The target was the bacterial addiction module toxin RelE.

Target sequence: MTLWVVNITKTAAKELEKLPKEIREISAQLRIDLKSEGPIPKGWIVKMLKGEQNMYSVRLKREYRLIYQVQQPNIIIIRIAHRKDVYRNVY

Starting nanobody, numbered sequentially along the chain: QVQLVETGGGLVQPGGSLRLSCTASGFTFRFAFMTWYRQAPGKQRELVAVIANNGDRTNYTDSVRGRFTISRDNTKNMVYLQMNSLKPEDTAVYYCNVNGSNSWGQGTQVTVSS

Here is the predicted structure of the unmutated complex.
């Protein structure tokens, strides 16, 4: 059994606090699924981002995105924001 | 120590196919998510495909989706990349990797030329 370690950056944590309650709850479920299933959890719309940074984007409803970076066994959530804003200033 | 050996590259015409193989050792293969990356001259390596440890989930970058298939054989500690409908922009050195690690093999050259 592979265990994943899921963490969140200060930037993403601040973004999360500003989101609608429904989106915060969906993101909490995503973090549970990432911990148990790894970076391509079943039931989520996951996109691999271009570049060498090993980043993934997950759709949270139509309007929101969550971005994480992967270095097994670590998954680091770096952004969670409206899709209009989420790719701006990606760390 | 992690060792990754990529094979199967070659020169092929557009529309052709190649099957890449990766032999892995030095870690517990059946627990690892495995990836393929590629690197074109003058560019950074980019993630191409990922496969879960038991092979039941895969994902691809948009430019190869529907054309490339990642697979694995946990009894042989091998990862594969079946590449169909190859295009000149697929020209690169291809590397397998333990998802996100900094251990790399020598890669295998794929050249798609008309």
């Amino acid at each position: 059994m592979t265990l994943w370690v899921v963490n969140i950056t200060k930037t993403a944590a601040k973004e999360l606090e500003k989101l609608p309650k429904e989106i915060r709850e969906i993101s909490a479920q995503l973090r549970i699924d990432l911990k148990s299933e790894g970076p391509i959890p079943k039931g989520w719309i996951v996109k691999m981002l271009k570049g060498e940074q090993n980043m993934y984007s997950v759709r949270l409803k139509r309007e929101y995105r969550l971005i994480y970076q992967v270095q097994q066994p670590n998954i680091i959530i770096i952004r969670i924001a409206h899709r209009k804003d989420v790719y701006r200033n990606v760390y | 120590q992690v060792q990754l050996v990529e094979t199967g590259g070659g020169l092929v015409q557009p529309g052709g196919s190649l099957r890449l193989s990766c032999t892995a050792s030095g870690f517990t293969f059946r627990f690892a998510f495995m990836t393929w990356y590629r690197q074109a001259p003058g560019k950074q390596r980019e993630l191409v495909a990922v496969i879960a440890n038991n092979g039941d989930r895969t994902n691809y970058t948009d430019s190869v989706r529907g054309r490339f298939t990642i697979s694995r054989d946990n009894t042989k500690n091998m990862v594969y990349l079946q590449m169909n409908s190859l295009k000149p922009e697929d020209t690169a050195v291809y590397y397998c990797n333990v998802n996100g690690s900094n251990s790399w093999g020598q890669g295998t050259q794929v050249t798609v030329s008309s």

All structures and effects here were predicted rather than measured, and real binding may differ.

The first variant combined Asp56Asn in CDR2 with Asn99Ile in CDR3. Asp56 had no stable target contact, while Asn99 hydrogen-bonded to target Asn54 and, backbone to backbone, to target Gln72. The variant was predicted to bind better and became the working design. Ile99 kept the backbone bond and traded the other for packing against target Val70 and Gln72. Asn56 made no steady contact, so the added hydrophobic packing was the likelier cause, though neither mutation was tested alone.

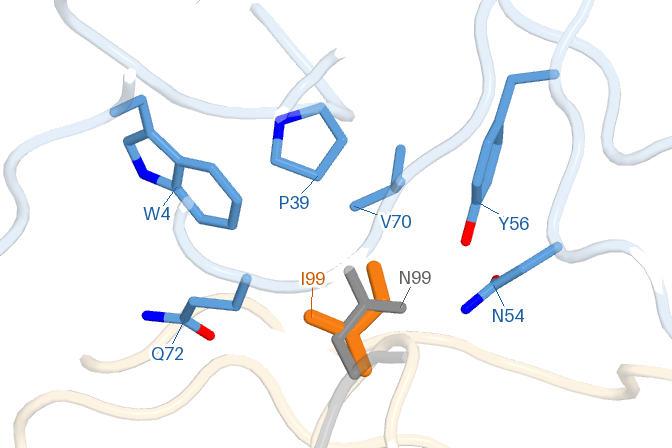
Asn99Ile near target Asn54, Val70 and Gln72, with the old side chain gray, the new one orange and target residues blue. These views use one predicted model apiece and draw its polar contacts as dashes; a bond that most other predictions lack is treated as absent in the text.

Next came Phe33Gln in CDR1 and Ile51Leu in CDR2. Phe33 lay against target Trp4, Pro39 and Ile40 and made a backbone hydrogen bond to target Gln72; Ile51 only grazed target Ile40. The pair was predicted to bind much worse, with no reliable placement on the target. Losing an aromatic ring from a hydrophobic patch probably mattered most.

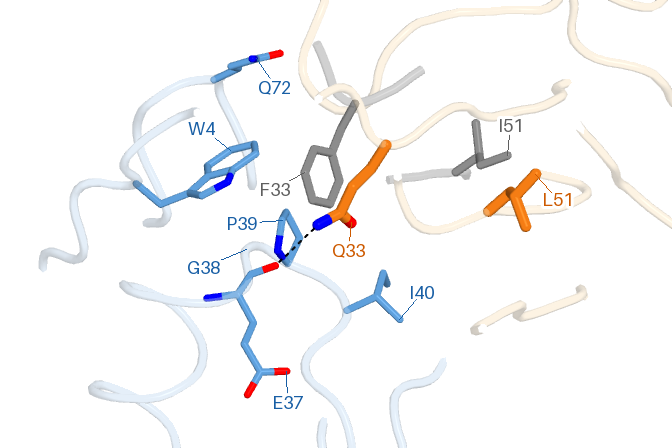
Phe33Gln and Ile51Leu with target Trp4, Pro39 and Ile40.

Ala32Ser and Val50Ala changed a CDR1 residue that brushed target Gln72 and a CDR2 residue resting on target Ile40. Predicted binding was far worse, and the complex could not be modelled with confidence. Alanine may have been too short to reach the isoleucine, although the serine could have contributed.

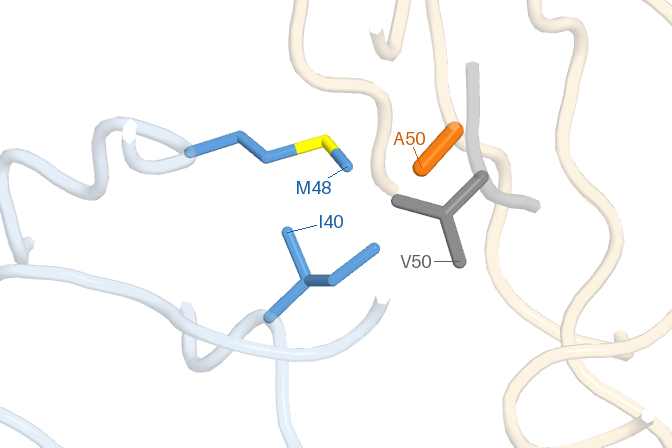
Val50Ala beside target Ile40 and Met48.

Phe31Leu replaced a CDR1 ring that touched target Met1, at a position whose backbone bonded to target Gln72. Predicted binding was about the same, and the working design was retained. Leu31 kept the backbone bond but lost the methionine contact, and binder Ile99 lost its contacts with target Gln72. The ring appeared dispensable.

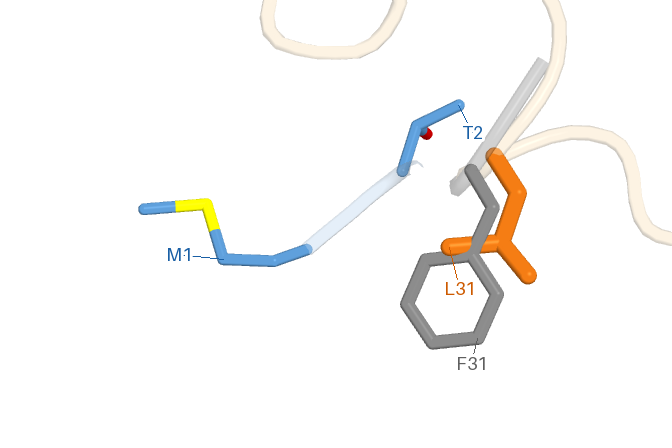
Phe31Leu near target Met1 and Thr2.

Ile99Arg altered the side chain lying against target Val70 and Gln72. This variant was predicted to bind far worse and had no dependable pose. A long, charged side chain probably fitted poorly beside the valine.

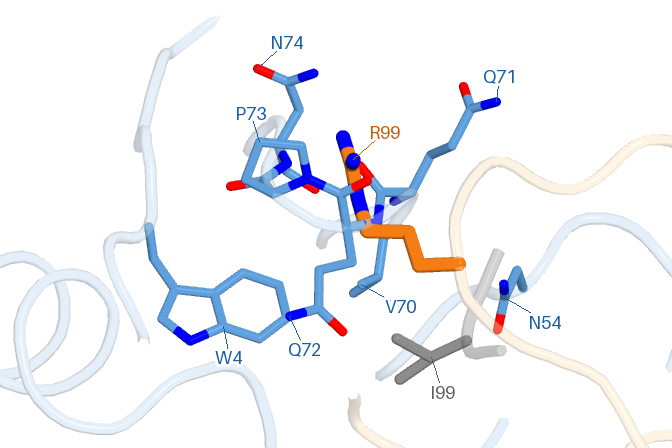
Ile99Arg, overlaid on the earlier pose, near target Val70 and Gln72.

Phe33Leu was paired with Ala52Ser in CDR2. Phe33 covered target Trp4, Pro39 and Ile40, the last of which Ala52 just reached. The prediction was for much worse binding, without a trustworthy docked structure. Leucine is hydrophobic too, so if position 33 was responsible, the patch needed a broad ring as well as nonpolar character.

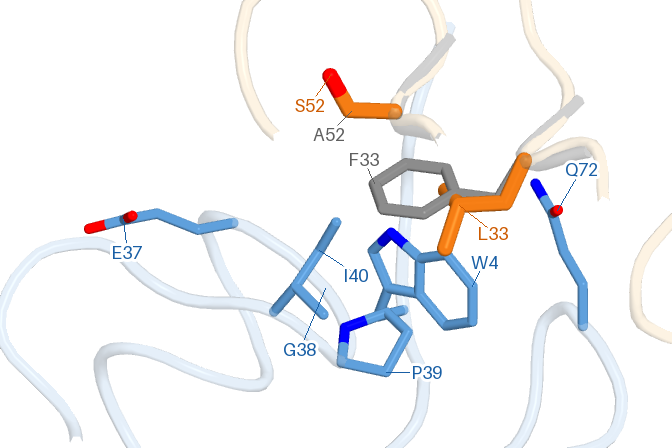
Phe33Leu and Ala52Ser, overlaid on the earlier pose, near target Trp4, Pro39 and Ile40.

Phe31Leu was then combined with Ile99Thr, changing the residues that touched target Met1 and target Val70 and Gln72, respectively. Predicted binding hardly moved, and neither mutation was kept. Thr99 preserved the Val70 contact and the backbone bond to Gln72, while binder Val50 gained contact with target Met48. Threonine branches like isoleucine, which may have been enough for this site.

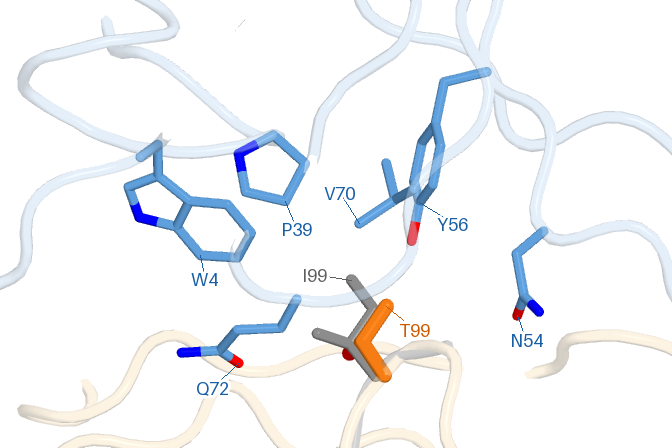
Ile99Thr beside target Val70 and Gln72.

Ala52Met and Asn59Ile both lay in CDR2. Ala52 skimmed target Ile40; Asn59 leaned on target Ile40 and Met48 and hydrogen-bonded to the backbone of target Val46. The variant was predicted to bind about equally well and was not adopted. Ile59 kept the packing without the hydrogen bond, and Met52 made only glancing contacts. Binder Val50 reached target Tyr56, while binder Arg57 exchanged a bond to the target Pro41 backbone for a salt bridge with target Glu37. Gains and losses may have cancelled.

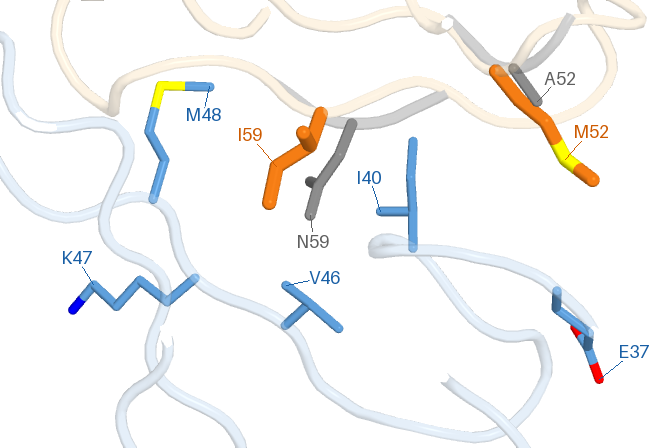
Asn59Ile and Ala52Met with target Glu37, Ile40, Val46 and Met48.

Phe31Tyr added a hydroxyl to the ring touching target Met1, and Gly100Tyr put a ring on a CDR3 residue lightly contacting target Asn54, Val70 and Gln71. Together they were predicted to bind far worse, and the nanobody's position became uncertain. Crowding at position 100 was a plausible cause.

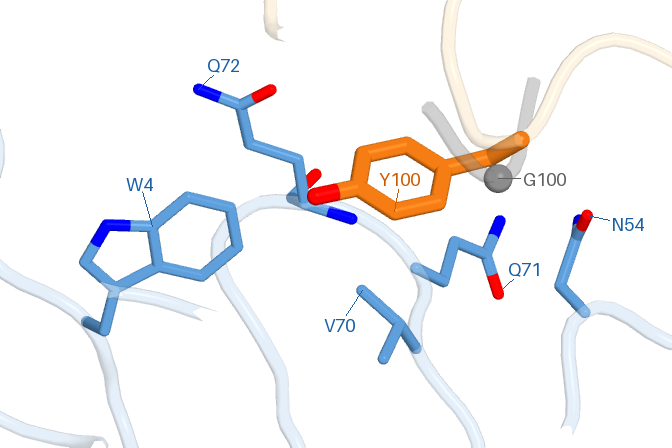
Gly100Tyr near target Asn54, Val70 and Gln71.

Phe31Asn and Phe33Trp replaced both the ring against target Met1 and the ring over target Trp4, Pro39 and Ile40. Better binding was predicted, and this became the working design. Trp33 kept the old contacts and added target Gly38. Asn31 made backbone bonds to target Thr2 and Gln72, while binder Arg57 lost its packing against target Ile40. The larger indole probably covered the patch more fully, but the mutations were not separated.

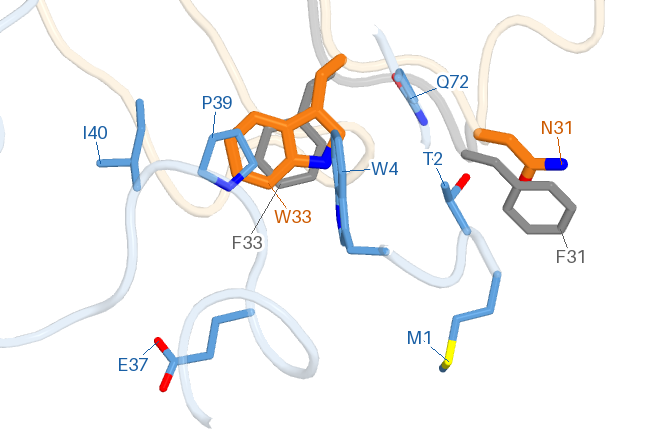
Phe33Trp and Phe31Asn with target Met1, Thr2, Trp4, Pro39 and Ile40.

Val50Ala was tried with Asn53Ser in CDR2. Val50 now touched target Ile40 and Met48, and Asn53 grazed target Thr2. The variant was predicted to bind much worse and lacked a credible pose. A second large loss involving Ala50 pointed toward the missing methyl groups, without proving it.

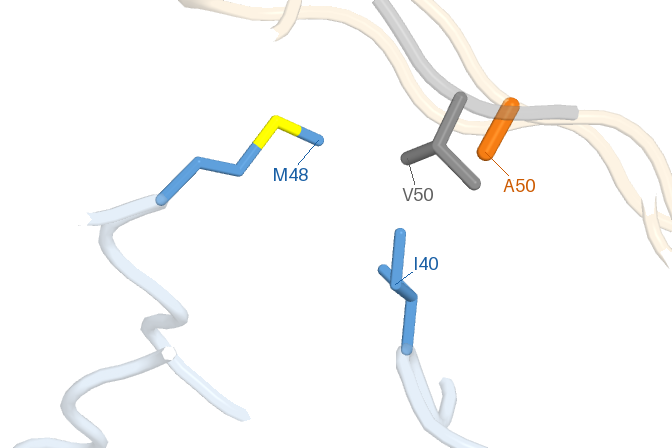
Val50Ala next to target Ile40 and Met48.

Asn53Gln lengthened the residue near target Thr2, and Arg57Leu replaced a CDR2 arginine that bonded to the target Ile40 backbone and lay along target Lys42. Predicted binding fell sharply, leaving no well-defined complex. Leucine's side chain cannot donate a hydrogen bond, which may explain the loss, though Gln53 could have shared responsibility.

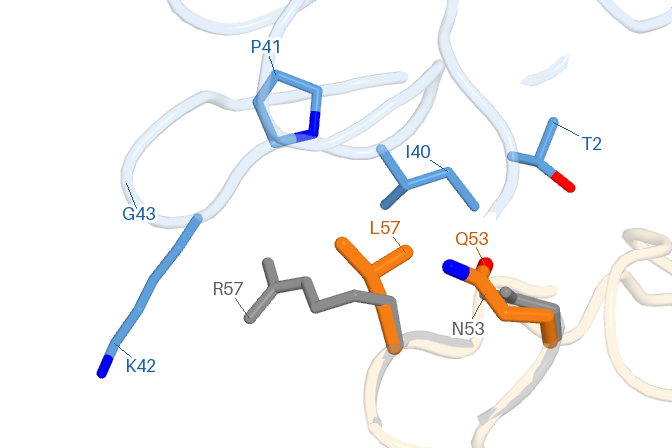
Arg57Leu and Asn53Gln, overlaid on the earlier pose, near target Thr2, Ile40 and Lys42.

Val98His changed a CDR3 residue in marginal contact with target Gln72. It was predicted to bind better and joined the working design. His98 both packed against that glutamine and hydrogen-bonded to it, suggesting that a longer, polar side chain suited the site. Elsewhere, target Glu52 gained contact with binder Tyr37 and lost a backbone bond from binder Arg45.

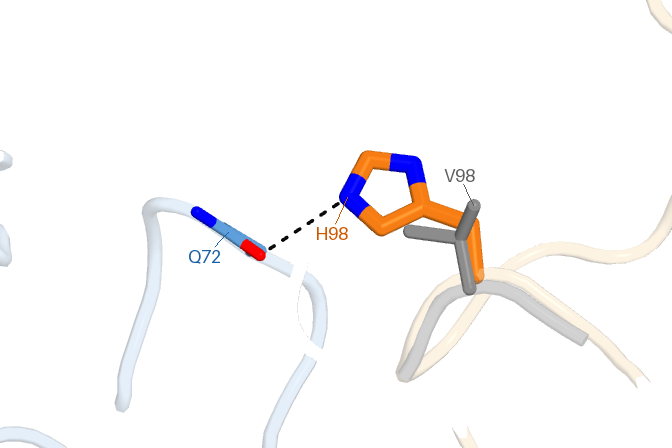
Val98His beside target Gln72.

Thr58Arg, in CDR2, altered a residue that scarcely reached target Ile40. Far worse binding was predicted, and no convincing pose emerged. The contacts did not explain so large a loss.

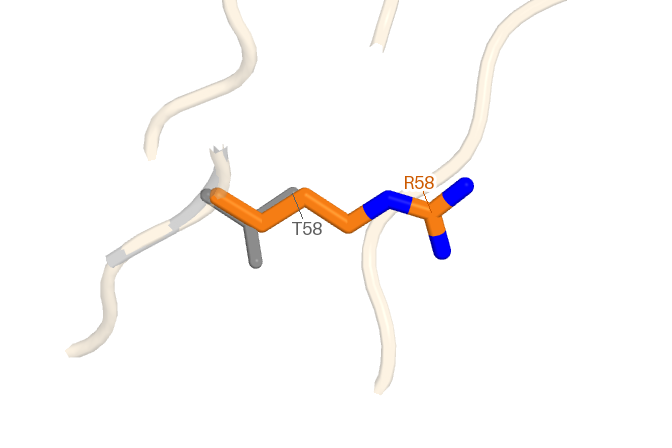
Thr58Arg, overlaid on the earlier pose, with no target residue close enough to draw.

Asn53Leu and Asn59Asp replaced the asparagine near target Thr2 and the one contacting target Ile40, Met48 and the Val46 backbone. This pair was predicted to bind much worse. Leu53 remained peripheral, and Asp59 kept its packing but lost the hydrogen bond. The binder also lost the His98 bond to target Gln72 and the Tyr37 contact with target Glu52. Ile59 had lacked the Val46 bond without evident cost, so a negative charge beside hydrophobic residues was a likelier problem, unless Leu53 was responsible.

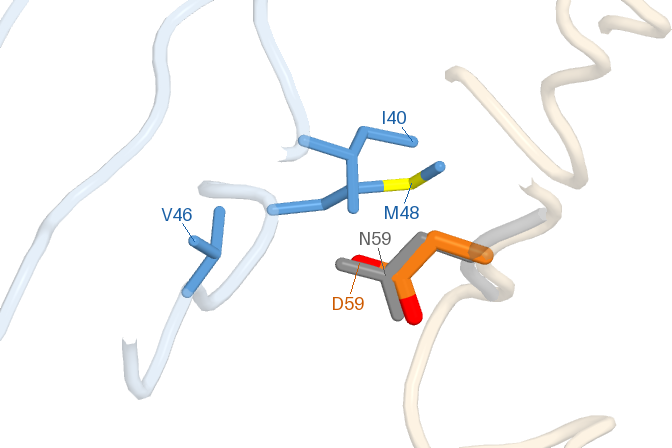
Asn59Asp with target Ile40, Val46 and Met48.

Val50Thr swapped a methyl for a hydroxyl on the side chain against target Ile40. The variant was predicted to bind far worse and could not be placed reliably. Since the shapes are nearly identical, the site probably required a nonpolar surface.

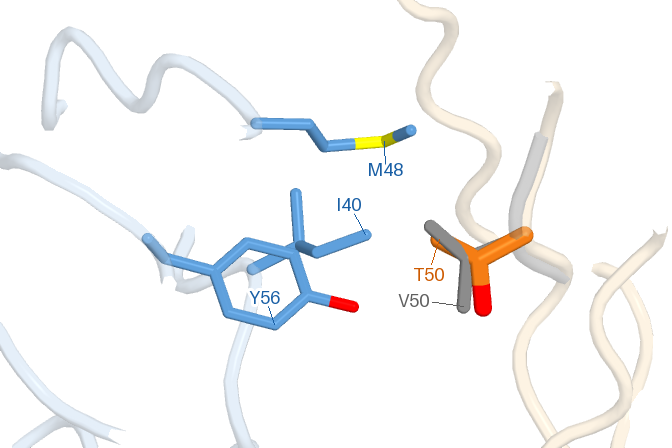
Val50Thr, overlaid on the earlier pose, near target Ile40, Met48 and Tyr56.

Trp33Val shrank the side chain spanning target Trp4, Gly38, Pro39 and Ile40. Predicted binding was much worse, with the pose unresolved. This single mutation supported the inference from the glutamine and leucine variants that the patch needed a large aromatic ring.

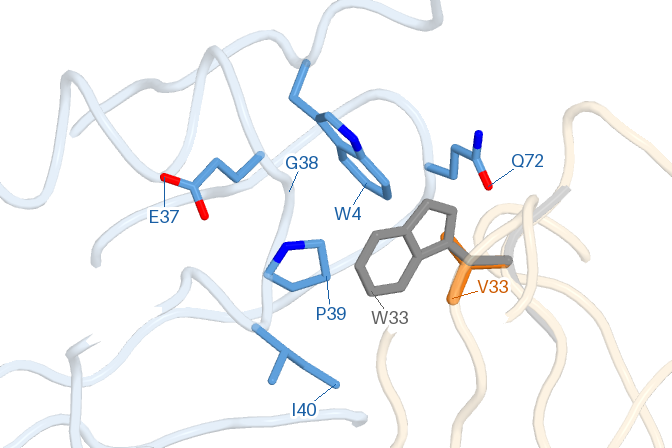
Trp33Val, overlaid on the earlier pose, near target Trp4, Gly38, Pro39 and Ile40.

Gly100Tyr was tested alone, at the position bordering target Asn54, Val70 and Gln71. It was predicted to bind far worse. Tyr100 rested on target Gln71, but the His98 hydrogen bond and Ile99 backbone bond to target Gln72 disappeared. Binder Arg57 gained a salt bridge with target Glu37 while approaching the like charge of target Lys42. The bulky ring probably displaced CDR3.

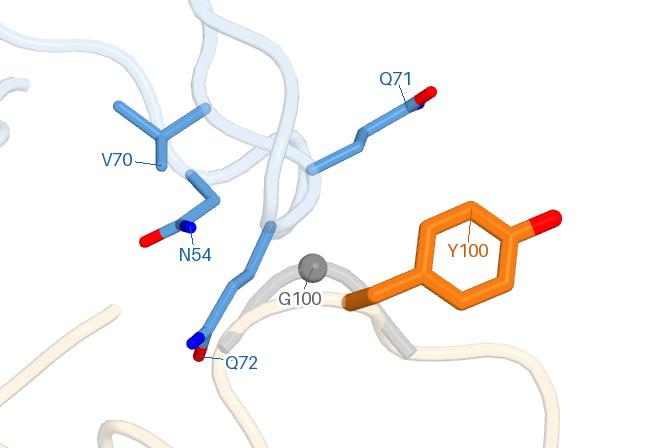
Gly100Tyr with target Asn54, Val70, Gln71 and Gln72.

The best design carried Phe31Asn, Phe33Trp, Asp56Asn, Val98His and Asn99Ile. It was predicted to bind far better than the starting nanobody, with moderate confidence in the modelled interface.

Final sequence: QVQLVETGGGLVQPGGSLRLSCTASGFTFRNAWMTWYRQAPGKQRELVAVIANNGNRTNYTDSVRGRFTISRDNTKNMVYLQMNSLKPEDTAVYYCNHIGSNSWGQGTQVTVSS

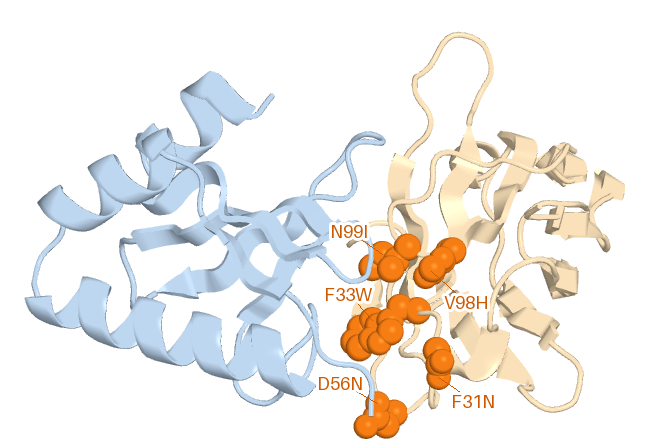
The final complex, with the target pale blue, the binder pale orange and side chains differing from the start as orange spheres.

Overall, the predictions favored a binder that covered the hydrophobic surface around target Ile40 and held target Gln72. The first called for a large aromatic at binder position 33, with tryptophan in the best design, and nonpolar valine at 50. The second involved backbone bonds from binder positions 31, 33 and 99, a hydrogen-bonding histidine at 98, and a compact branched side chain at 99 against target Val70. Binder Arg57 and Asn59 bonded to the target backbone nearby, while framework residues Tyr37, Arg45, Leu47 and Asp62 extended the interface, the last through a salt bridge with target Lys47.

The predictions disfavored smaller, nonaromatic residues at binder position 33, threonine at 50, arginine at 58 or 99, and tyrosine in place of Gly100. Alanine at 50, leucine at 57 and aspartate at 59 were also suspect, though tested only alongside other mutations.